# Nanobody variants against human calsequestrin-2

The nanobody covered a surface of human calsequestrin-2 where lysine-rich helices, dotted with hydrophobic side chains, meet loops carrying glycine and aspartate. All structures and effects described here were computed, not measured, with each outcome resting on a model's rating of the predicted interface.

Target sequence: LNFPTYDGKDRVVSLSEKNFKQVLKKYDLLCLYYHEPVSSDKVTQKQFQLKEIVLELVAQVLEHKAIGFVMVDAKKEAKLAKKLGFDEEGSLYILKGDRTIEFDGEFAADVLVEFLLDLIEDPVEIISSKLEVQAFERIEDYIKLIGFFKSEDSEYYKAFEEAAEHFQPYIKFFATFDKGVAKKLSLKMNEVDFYEPFMDEPIAIPNKPYTEEELVEFVKEHQRPTLRRLRPEEMFETWEDDLNGIHIVAFAEKSDPDGYEFLEILKQVARDNTDNPDLSILWIDPDDFPLLVAYWEKTFKIDLFRPQIGVVNVTDADSVWMEIPDDDDLPTAEELEDWIEDVLSGKIN

Starting nanobody: QVQLQESGGGLVQAGGSLRLSCTTSGFKLDTYAFSWFRQAPGEEREFVGAISWSGSSTDYADSVKGRFTISRDNAKNTFYLQMNSLKTEDTAVYYCAKSRYQWMEQEPSQYDYWGQGTQVTVSS

Folding the sequences together gives this model.
Amino acid sequence: LNFPTYDGKDRVVSLSEKNFKQVLKKYDLLCLYYHEPVSSDKVTQKQFQLKEIVLELVAQVLEHKAIGFVMVDAKKEAKLAKKLGFDEEGSLYILKGDRTIEFDGEFAADVLVEFLLDLIEDPVEIISSKLEVQAFERIEDYIKLIGFFKSEDSEYYKAFEEAAEHFQPYIKFFATFDKGVAKKLSLKMNEVDFYEPFMDEPIAIPNKPYTEEELVEFVKEHQRPTLRRLRPEEMFETWEDDLNGIHIVAFAEKSDPDGYEFLEILKQVARDNTDNPDLSILWIDPDDFPLLVAYWEKTFKIDLFRPQIGVVNVTDADSVWMEIPDDDDLPTAEELEDWIEDVLSGKIN
Amino acid sequence: QVQLQESGGGLVQAGGSLRLSCTTSGFKLDTYAFSWFRQAPGEEREFVGAISWSGSSTDYADSVKGRFTISRDNAKNTFYLQMNSLKTEDTAVYYCAKSRYQWMEQEPSQYDYWGQGTQVTVSS
Repeated sequence: LNFPTYDGKDRVVSLSEKNFKQVLKKYDLLCLYYHEPVSSDKVTQKQFQLKEIVLELVAQVLEHKAIGFVMVDAKKEAKLAKKLGFDEEGSLYILKGDRTIEFDGEFAADVLVEFLLDLIEDPVEIISSKLEVQAFERIEDYIKLIGFFKSEDSEYYKAFEEAAEHFQPYIKFFATFDKGVAKKLSLKMNEVDFYEPFMDEPIAIPNKPYTEEELVEFVKEHQRPTLRRLRPEEMFETWEDDLNGIHIVAFAEKSDPDGYEFLEILKQVARDNTDNPDLSILWIDPDDFPLLVAYWEKTFKIDLFRPQIGVVNVTDADSVWMEIPDDDDLPTAEELEDWIEDVLSGKIN
Repeated sequence: QVQLQESGGGLVQAGGSLRLSCTTSGFKLDTYAFSWFRQAPGEEREFVGAISWSGSSTDYADSVKGRFTISRDNAKNTFYLQMNSLKTEDTAVYYCAKSRYQWMEQEPSQYDYWGQGTQVTVSS
């Protein structure tokens, strides 16, 4: 995204007990920064000012989208924060209709703009042509669902749409009303298929037809894929979702030939091990995180723009990385599987 | 369809304890603020306490602070009112209510769905 220069207009509203009802009711979608107290400390003041500028730029870019931008000072408005039910200072909350979404991603203008734009879209994308089927099939790095329903008036489509609202914008929900599309995707009436990232075959969700609650429960139980891409818009939430105090992390730059090849090997390992509930490989494309490259290279003591796989302890950030010599071929799927088994058994930590 | 149903009311001696439950359906517990109100005969409904959409914050009327505790159990779709050190003045029909909003409110008009109520009687 190419961002305009900030024009200097103040679009972010400071909330207080006096104005919050009017402001919160004005918008169907509202981005709320619940910020830490702004003390006399100059470092804290500068950090707040930088985040405020990010929010003002986002508000400027999205000014025609009927999105509200507000902030609440955790100390000055402690009673308001209590009333609003916010429990983590420094967090950004998105109020969409009756949903409150905690944003656990990178606080950056481009990340926020894309996140908010995704939230204003319809929660379900309708597929009605062969070209749209092909586009759906090319999406491999997201959890996605697709269902076949009689029409938009179907009670089963409505339950599906309500379930999609729960997971927007993180999980992709698709539907078709076209029998030709359903035949191409091998979907039966009122059937929903669940696609784990990078897998060859979907899972037909059992016991059709479904209620909203059944769909939501199924998706919640399947949110940790065997191979998952770390995304800026949910990076902190994903990182908090460790297995037994560790993350298996793989760096693969998709735009680089070696990174692309390494990612293909990782996909094969994931396909062959998808029945292992103790395995979830976190794929990081360093191109997604330009502001974090220097920090990660220092922390992990590796070159992020080379294929890397390692294990990171979430408690102390200690890490161990598989040796992949510069002048050698990439590890085979079997070599990766052996290394992963050593990690999971505790031989490597 | 949104539904709320109170249970756990009854007769209790002053100084005693009672736990009310509000079983809910038709909405997600972590979307809205939730409140307990009470109404004595011939009086308006009185705010007792509220819990926020996140469950992290509670608010109480001055008359019950320190004696009553609101909690919730998302797995059971249930909110609770634990009432300790009960007084005869606590005698009322107790109602659970769902807020129109994510935030806690004290005014009954801000609540769009109500339970049928459960009688609490505190004897001397």

Residues are numbered sequentially along each chain, not by an antibody scheme. In the starting design, the first baseline, CDR1 lay against target Asp98, CDR2 followed the target from Lys82 to Asp87, and CDR3 reached the helices bearing target Phe20, Leu24, Lys83 and Leu84.

## 1. W103Q/M104A

The CDR3 swaps W103Q/M104A weakened the modelled interaction. Binder Trp103 had covered target Phe20, Leu24, Lys25, Lys83 and Leu84, while Met104 had rested on target Lys82 and Lys83, sharing a backbone hydrogen bond with the latter. The mutant adopted another pose, with Gln103 against target Lys18 and Ala104 lacking a lasting partner. Loss of hydrophobic bulk was a likely cause, though the swaps were not tested separately.

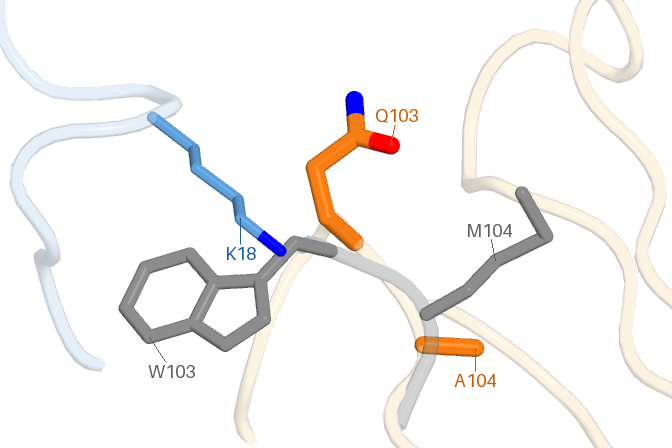
W103Q/M104A near target Lys18, with the old binder overlaid on the new pose (old side chains gray, new ones orange, target residues blue). Each close-up shows one of several predicted models, with close polar atoms joined by dashes; some don't hold up in repeat predictions, and the text doesn't count them.

## 2. M104E

With M104E alone, the nanobody was predicted to bind far worse. The model could no longer place it reliably. Glutamate might seem a natural partner for target Lys82 and Lys83, but methionine had probably been using the nonpolar stems of those lysines, where a carboxylate would fit poorly.

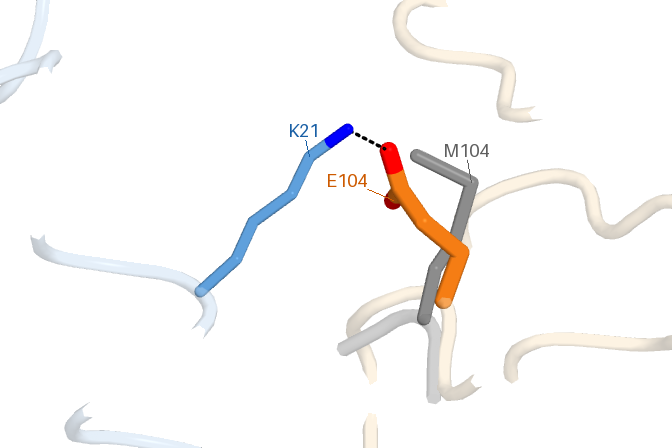
M104E and target Lys21, with the old binder overlaid on the new pose.

## 3. Y101D/M104D

Y101D/M104D, both in CDR3, made the modelled interaction much weaker. No dependable pose emerged. Binder Tyr101 had leaned on and hydrogen-bonded to target Lys25, and aspartate offered far less reach. Its share of the loss was unclear, because an acid at binder position 104 had already sufficed for a large drop.

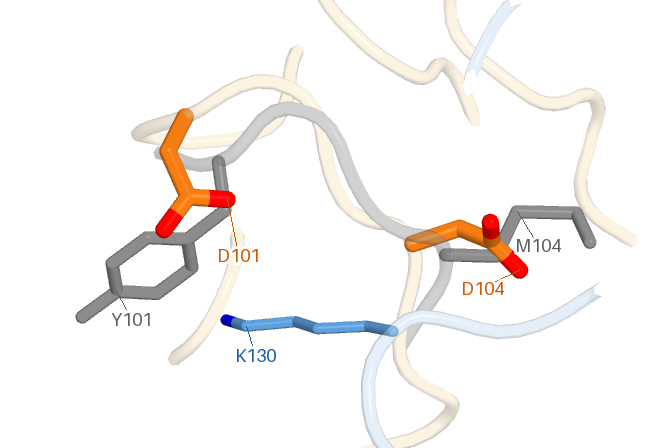
Y101D/M104D and target Lys130, with the old binder overlaid on the new pose.

## 4. W103Y/M104F

The W103Y/M104F mutant was predicted to bind better and became the baseline. Binder Tyr103 kept the tryptophan's contacts with target Phe20, Leu24, Lys83 and Leu84, and exchanged Lys25 for Lys21. Binder Phe104 preserved the methionine's packing and backbone hydrogen bond.

Nearby, binder Glu105 now nestled against target Lys21 and Lys83 and gained a salt bridge to Lys83, although binder Trp53 lost touch with target Phe86. The new aromatic pair may have seated CDR3 more snugly against the helices, but neither swap could be credited alone.

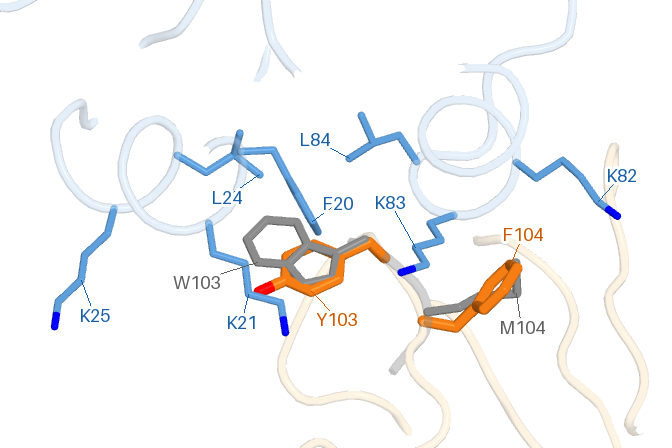
W103Y/M104F among target Phe20, Lys21, Leu24, Lys25 and Lys82 to Leu84.

## 5. W53F/Y103W

Combining W53F in CDR2 with Y103W in CDR3 sharply weakened the modelled interaction and left the pose uncertain. Binder Trp53 had rested on target Thr100 and hydrogen-bonded to the backbone of target Leu84, which a phenylalanine ring cannot do. Since the starting design had accommodated Trp103, suspicion fell on W53F, although a poor fit between Trp103 and its new neighbour Phe104 remained possible.

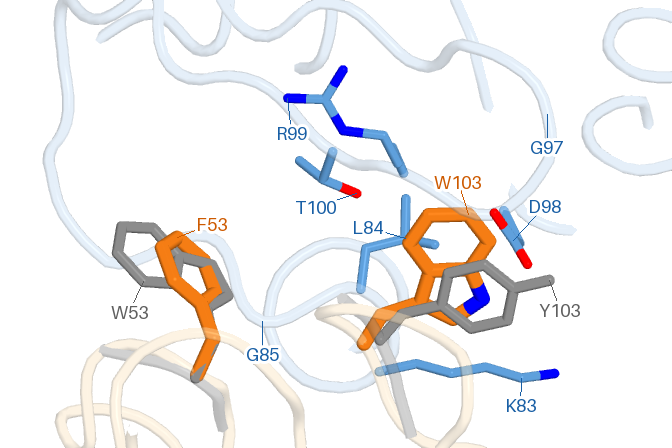
W53F/Y103W with target Lys83 to Gly85 and Gly97 to Thr100, the old binder overlaid on the new pose.

## 6. T31R

T31R in CDR1 strengthened the modelled interaction and was carried into the baseline. Binder Thr31 had simply touched target Asp98. Arginine kept that contact, added a salt bridge to Asp98 and extended along target Arg99. This brought like charges close together, but the ion pair and extra packing apparently outweighed the repulsion.

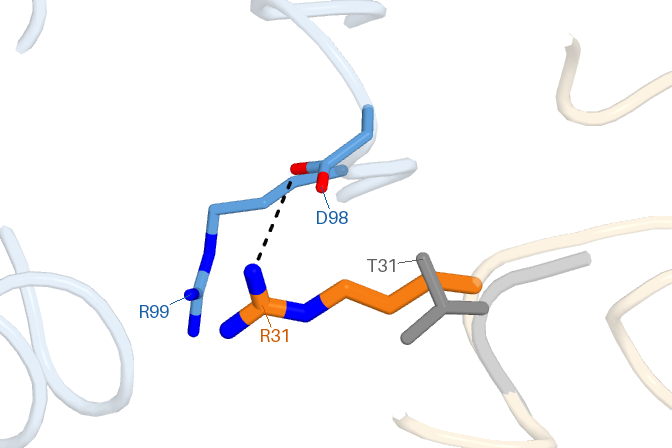
T31R beside target Asp98 and Arg99.

## 7. R31K/Q110Y

After R31K/Q110Y, predicted binding was far worse, with no trustworthy placement of the nanobody. Lysine retained the charge of binder Arg31 but lacked the flat, branched guanidinium that may have suited target Asp98. In CDR3, Gln110 had made no consistent target contact, yet a bulky tyrosine there could have disturbed the loop. The contacts did not explain so large a loss.

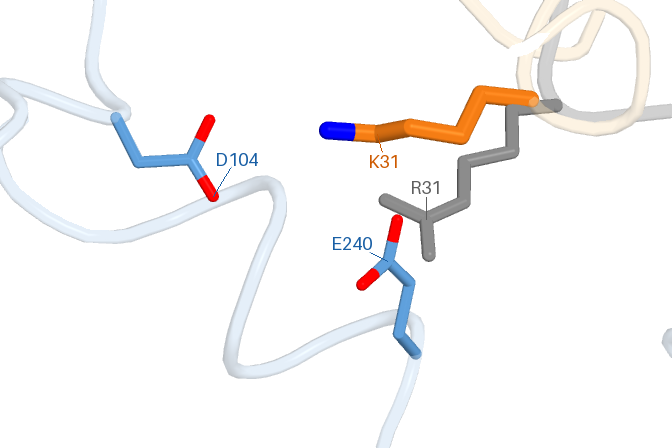
R31K with target Asp104 and Glu240, the old binder overlaid on the new pose.

## 8. W53M/E105D

W53M/E105D left the modelled interaction much weaker and the pose unresolved. Methionine could not donate the hydrogen bond that binder Trp53 had made to the backbone of target Leu84. Aspartate kept the charge of binder Glu105 but, being a carbon shorter, may have failed to bridge target Lys21 and Lys83. Either swap, or both, could have been responsible.

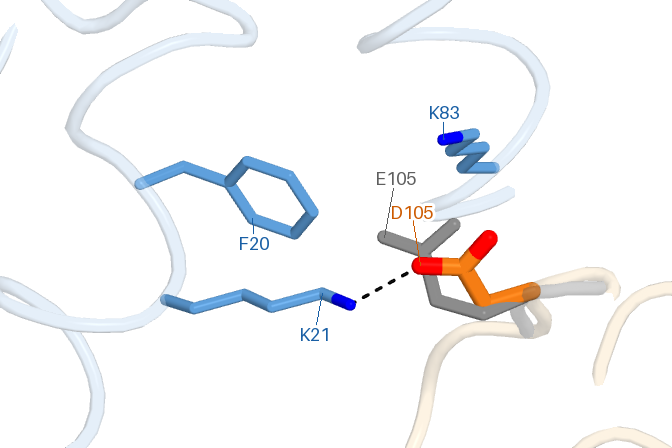
E105D near target Phe20, Lys21 and Lys83.

## 9. F104D/Q110M

The CDR3 mutant F104D/Q110M was predicted to bind much worse, and the model found no convincing arrangement for it. Binder Phe104 had lain across target Lys82 and Lys83, whereas Gln110 had no regular partner to lose. The result matched the earlier acidic swaps at position 104, though a contribution from Q110M could not be excluded.

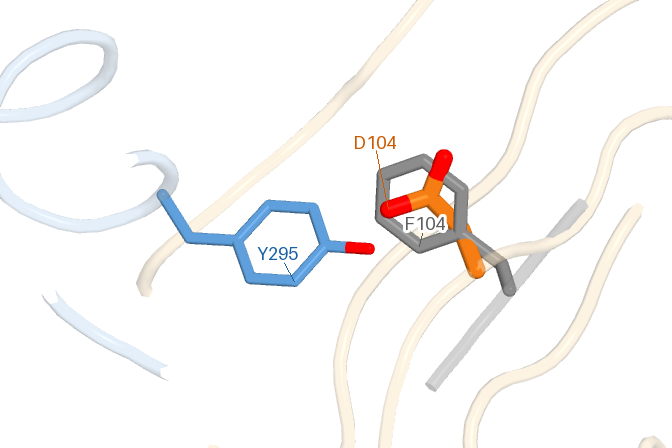
F104D and target Tyr295, with the old binder overlaid on the new pose.

## 10. S57T/Q110E

With S57T/Q110E the modelled interaction grew slightly stronger, and this mutant became the baseline. In CDR2, Thr57 kept the serine's packing and hydrogen bond to the backbone of target Lys82 and also touched target Gly85, as binder Trp53 now did. In CDR3, the previously unengaged position 110 formed a salt bridge with target Lys21. The small gain could have come from the added methyl group, the new ion pair, or both.

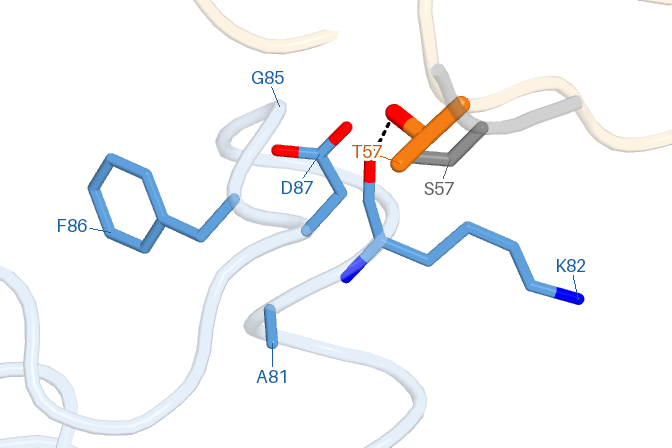
S57T beside target Ala81, Lys82 and Gly85 to Asp87.

## 11. D59Y

D59Y in CDR2 left predicted binding essentially unchanged, so the baseline kept its aspartate. Binder Asp59 had sat against target Lys82, whereas tyrosine reached target Lys79, touching it and forming a hydrogen bond. Meanwhile, binder Trp53 lost its packing against target Gly85, Ser54 its hydrogen bond to that glycine's backbone, and Thr57 its packing against target Lys82. The gains and losses appeared to cancel.

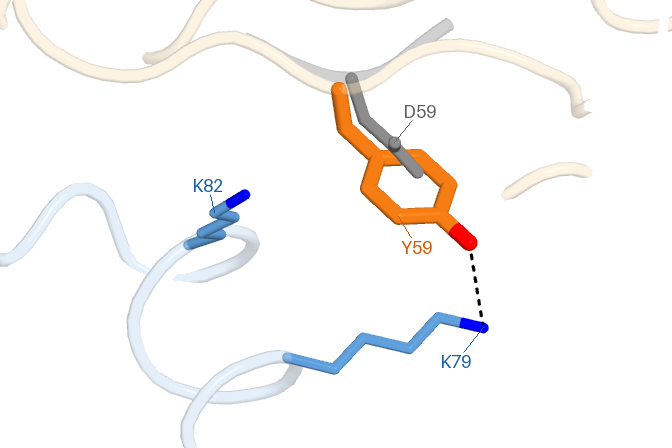
D59Y with target Lys79 and Lys82.

## 12. D59Y/E110Q

Pairing D59Y with E110Q made the modelled interaction far weaker, leaving no reliable pose. The only difference from the previous mutant was E110Q, which removed the charge that paired with target Lys21 in the baseline. Earlier baselines had tolerated Gln110, so its cost depended on context. Perhaps the salt bridge mattered more once Tyr59 had loosened the neighbouring CDR2 contacts.

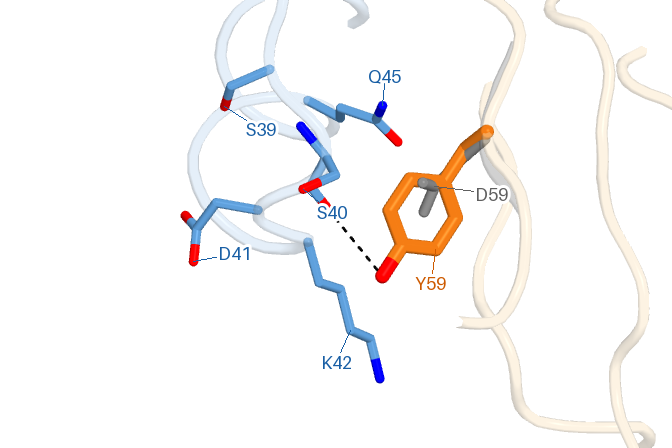
D59Y with target Ser39 to Lys42 and Gln45, the old binder overlaid on the new pose.

## 13. R31Y/W53S

For R31Y/W53S, the prediction was much worse binding, at a different site. Binder Arg31 had paired with target Asp98, and Trp53 had engaged target Leu84, Gly85 and Thr100. Now Tyr31 lay on target Glu323, Ile324 and Pro325, while Ser53 hydrogen-bonded to target Asp303 and, through its own backbone, to Arg306. Removing both side chains probably left too little to hold the original pose, and the new contacts did not compensate.

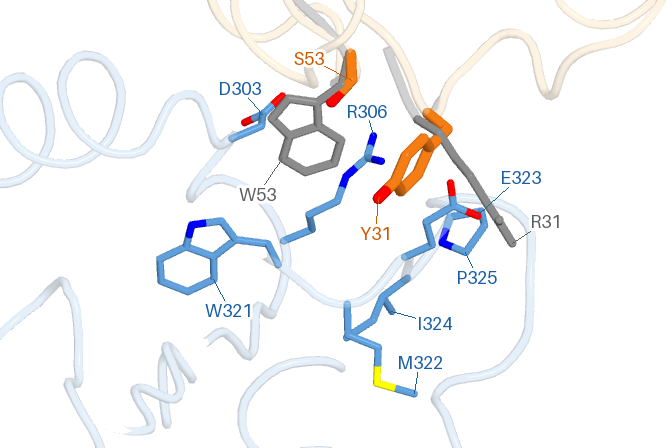
R31Y/W53S with target Asp303, Arg306 and Trp321 to Pro325, the old binder overlaid on the new pose.

## 14. Y32K/S52Y

Y32K/S52Y greatly weakened the modelled interaction, and the nanobody's position became uncertain. In CDR1, Tyr32 had supplied packing and a hydrogen bond to target Asp98, which a flexible lysine might not reproduce despite its complementary charge. In CDR2, Ser52 had only grazed target Lys82, Lys83 and Gly85, and there may have been no room for a ring. The two effects could not be separated.

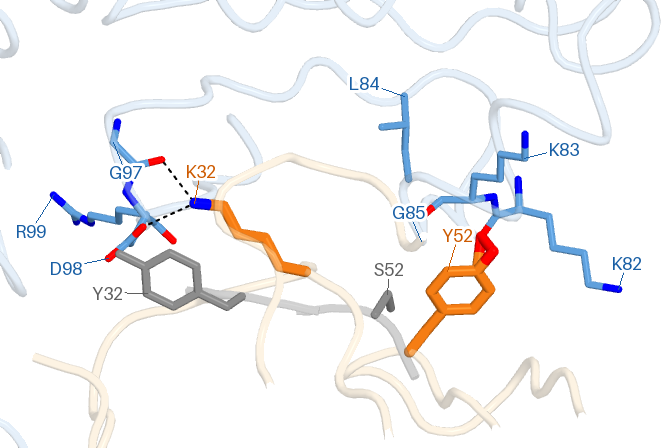
Y32K/S52Y near target Lys82 to Gly85 and Gly97 to Arg99.

## The design and its target

The best design was mutant 10, carrying T31R/S57T/W103Y/M104F/Q110E. It was predicted to bind far better than the starting nanobody, with a confidently modelled interface.

Final nanobody: QVQLQESGGGLVQAGGSLRLSCTTSGFKLDRYAFSWFRQAPGEEREFVGAISWSGSTTDYADSVKGRFTISRDNAKNTFYLQMNSLKTEDTAVYYCAKSRYQYFEQEPSEYDYWGQGTQVTVSS

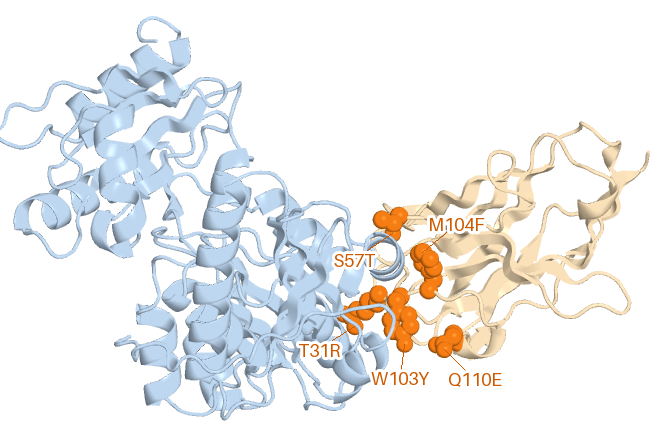
The whole final complex, with the target pale blue, the binder pale orange and side chains that differ from the start as orange spheres.

The predictions favored a binder that met the target's helices with aromatic rings and nearby glutamates. In CDR3, that meant Tyr103 on target Phe20, Leu24 and Leu84, and Phe104 against target Lys82 and Lys83. Binder Glu105 paired with target Lys21 and Lys83, and Glu110 with Lys21.

Along the target backbone from Lys82 to Gly85, they favored hydrogen-bond donors in CDR2: the large ring of Trp53 and the small hydroxyl side chains of Ser54 and Thr57. Opposite target Asp98, they favored Arg31 and Tyr32 in CDR1.

The clearest thing to avoid was an acid at binder position 104, despite the adjacent target lysines. Every mutant that replaced binder Trp53 was also predicted to bind far worse, as were those that shortened Glu105, enlarged Ser52 or put lysine at position 31 or 32, although each of these swaps came paired with another.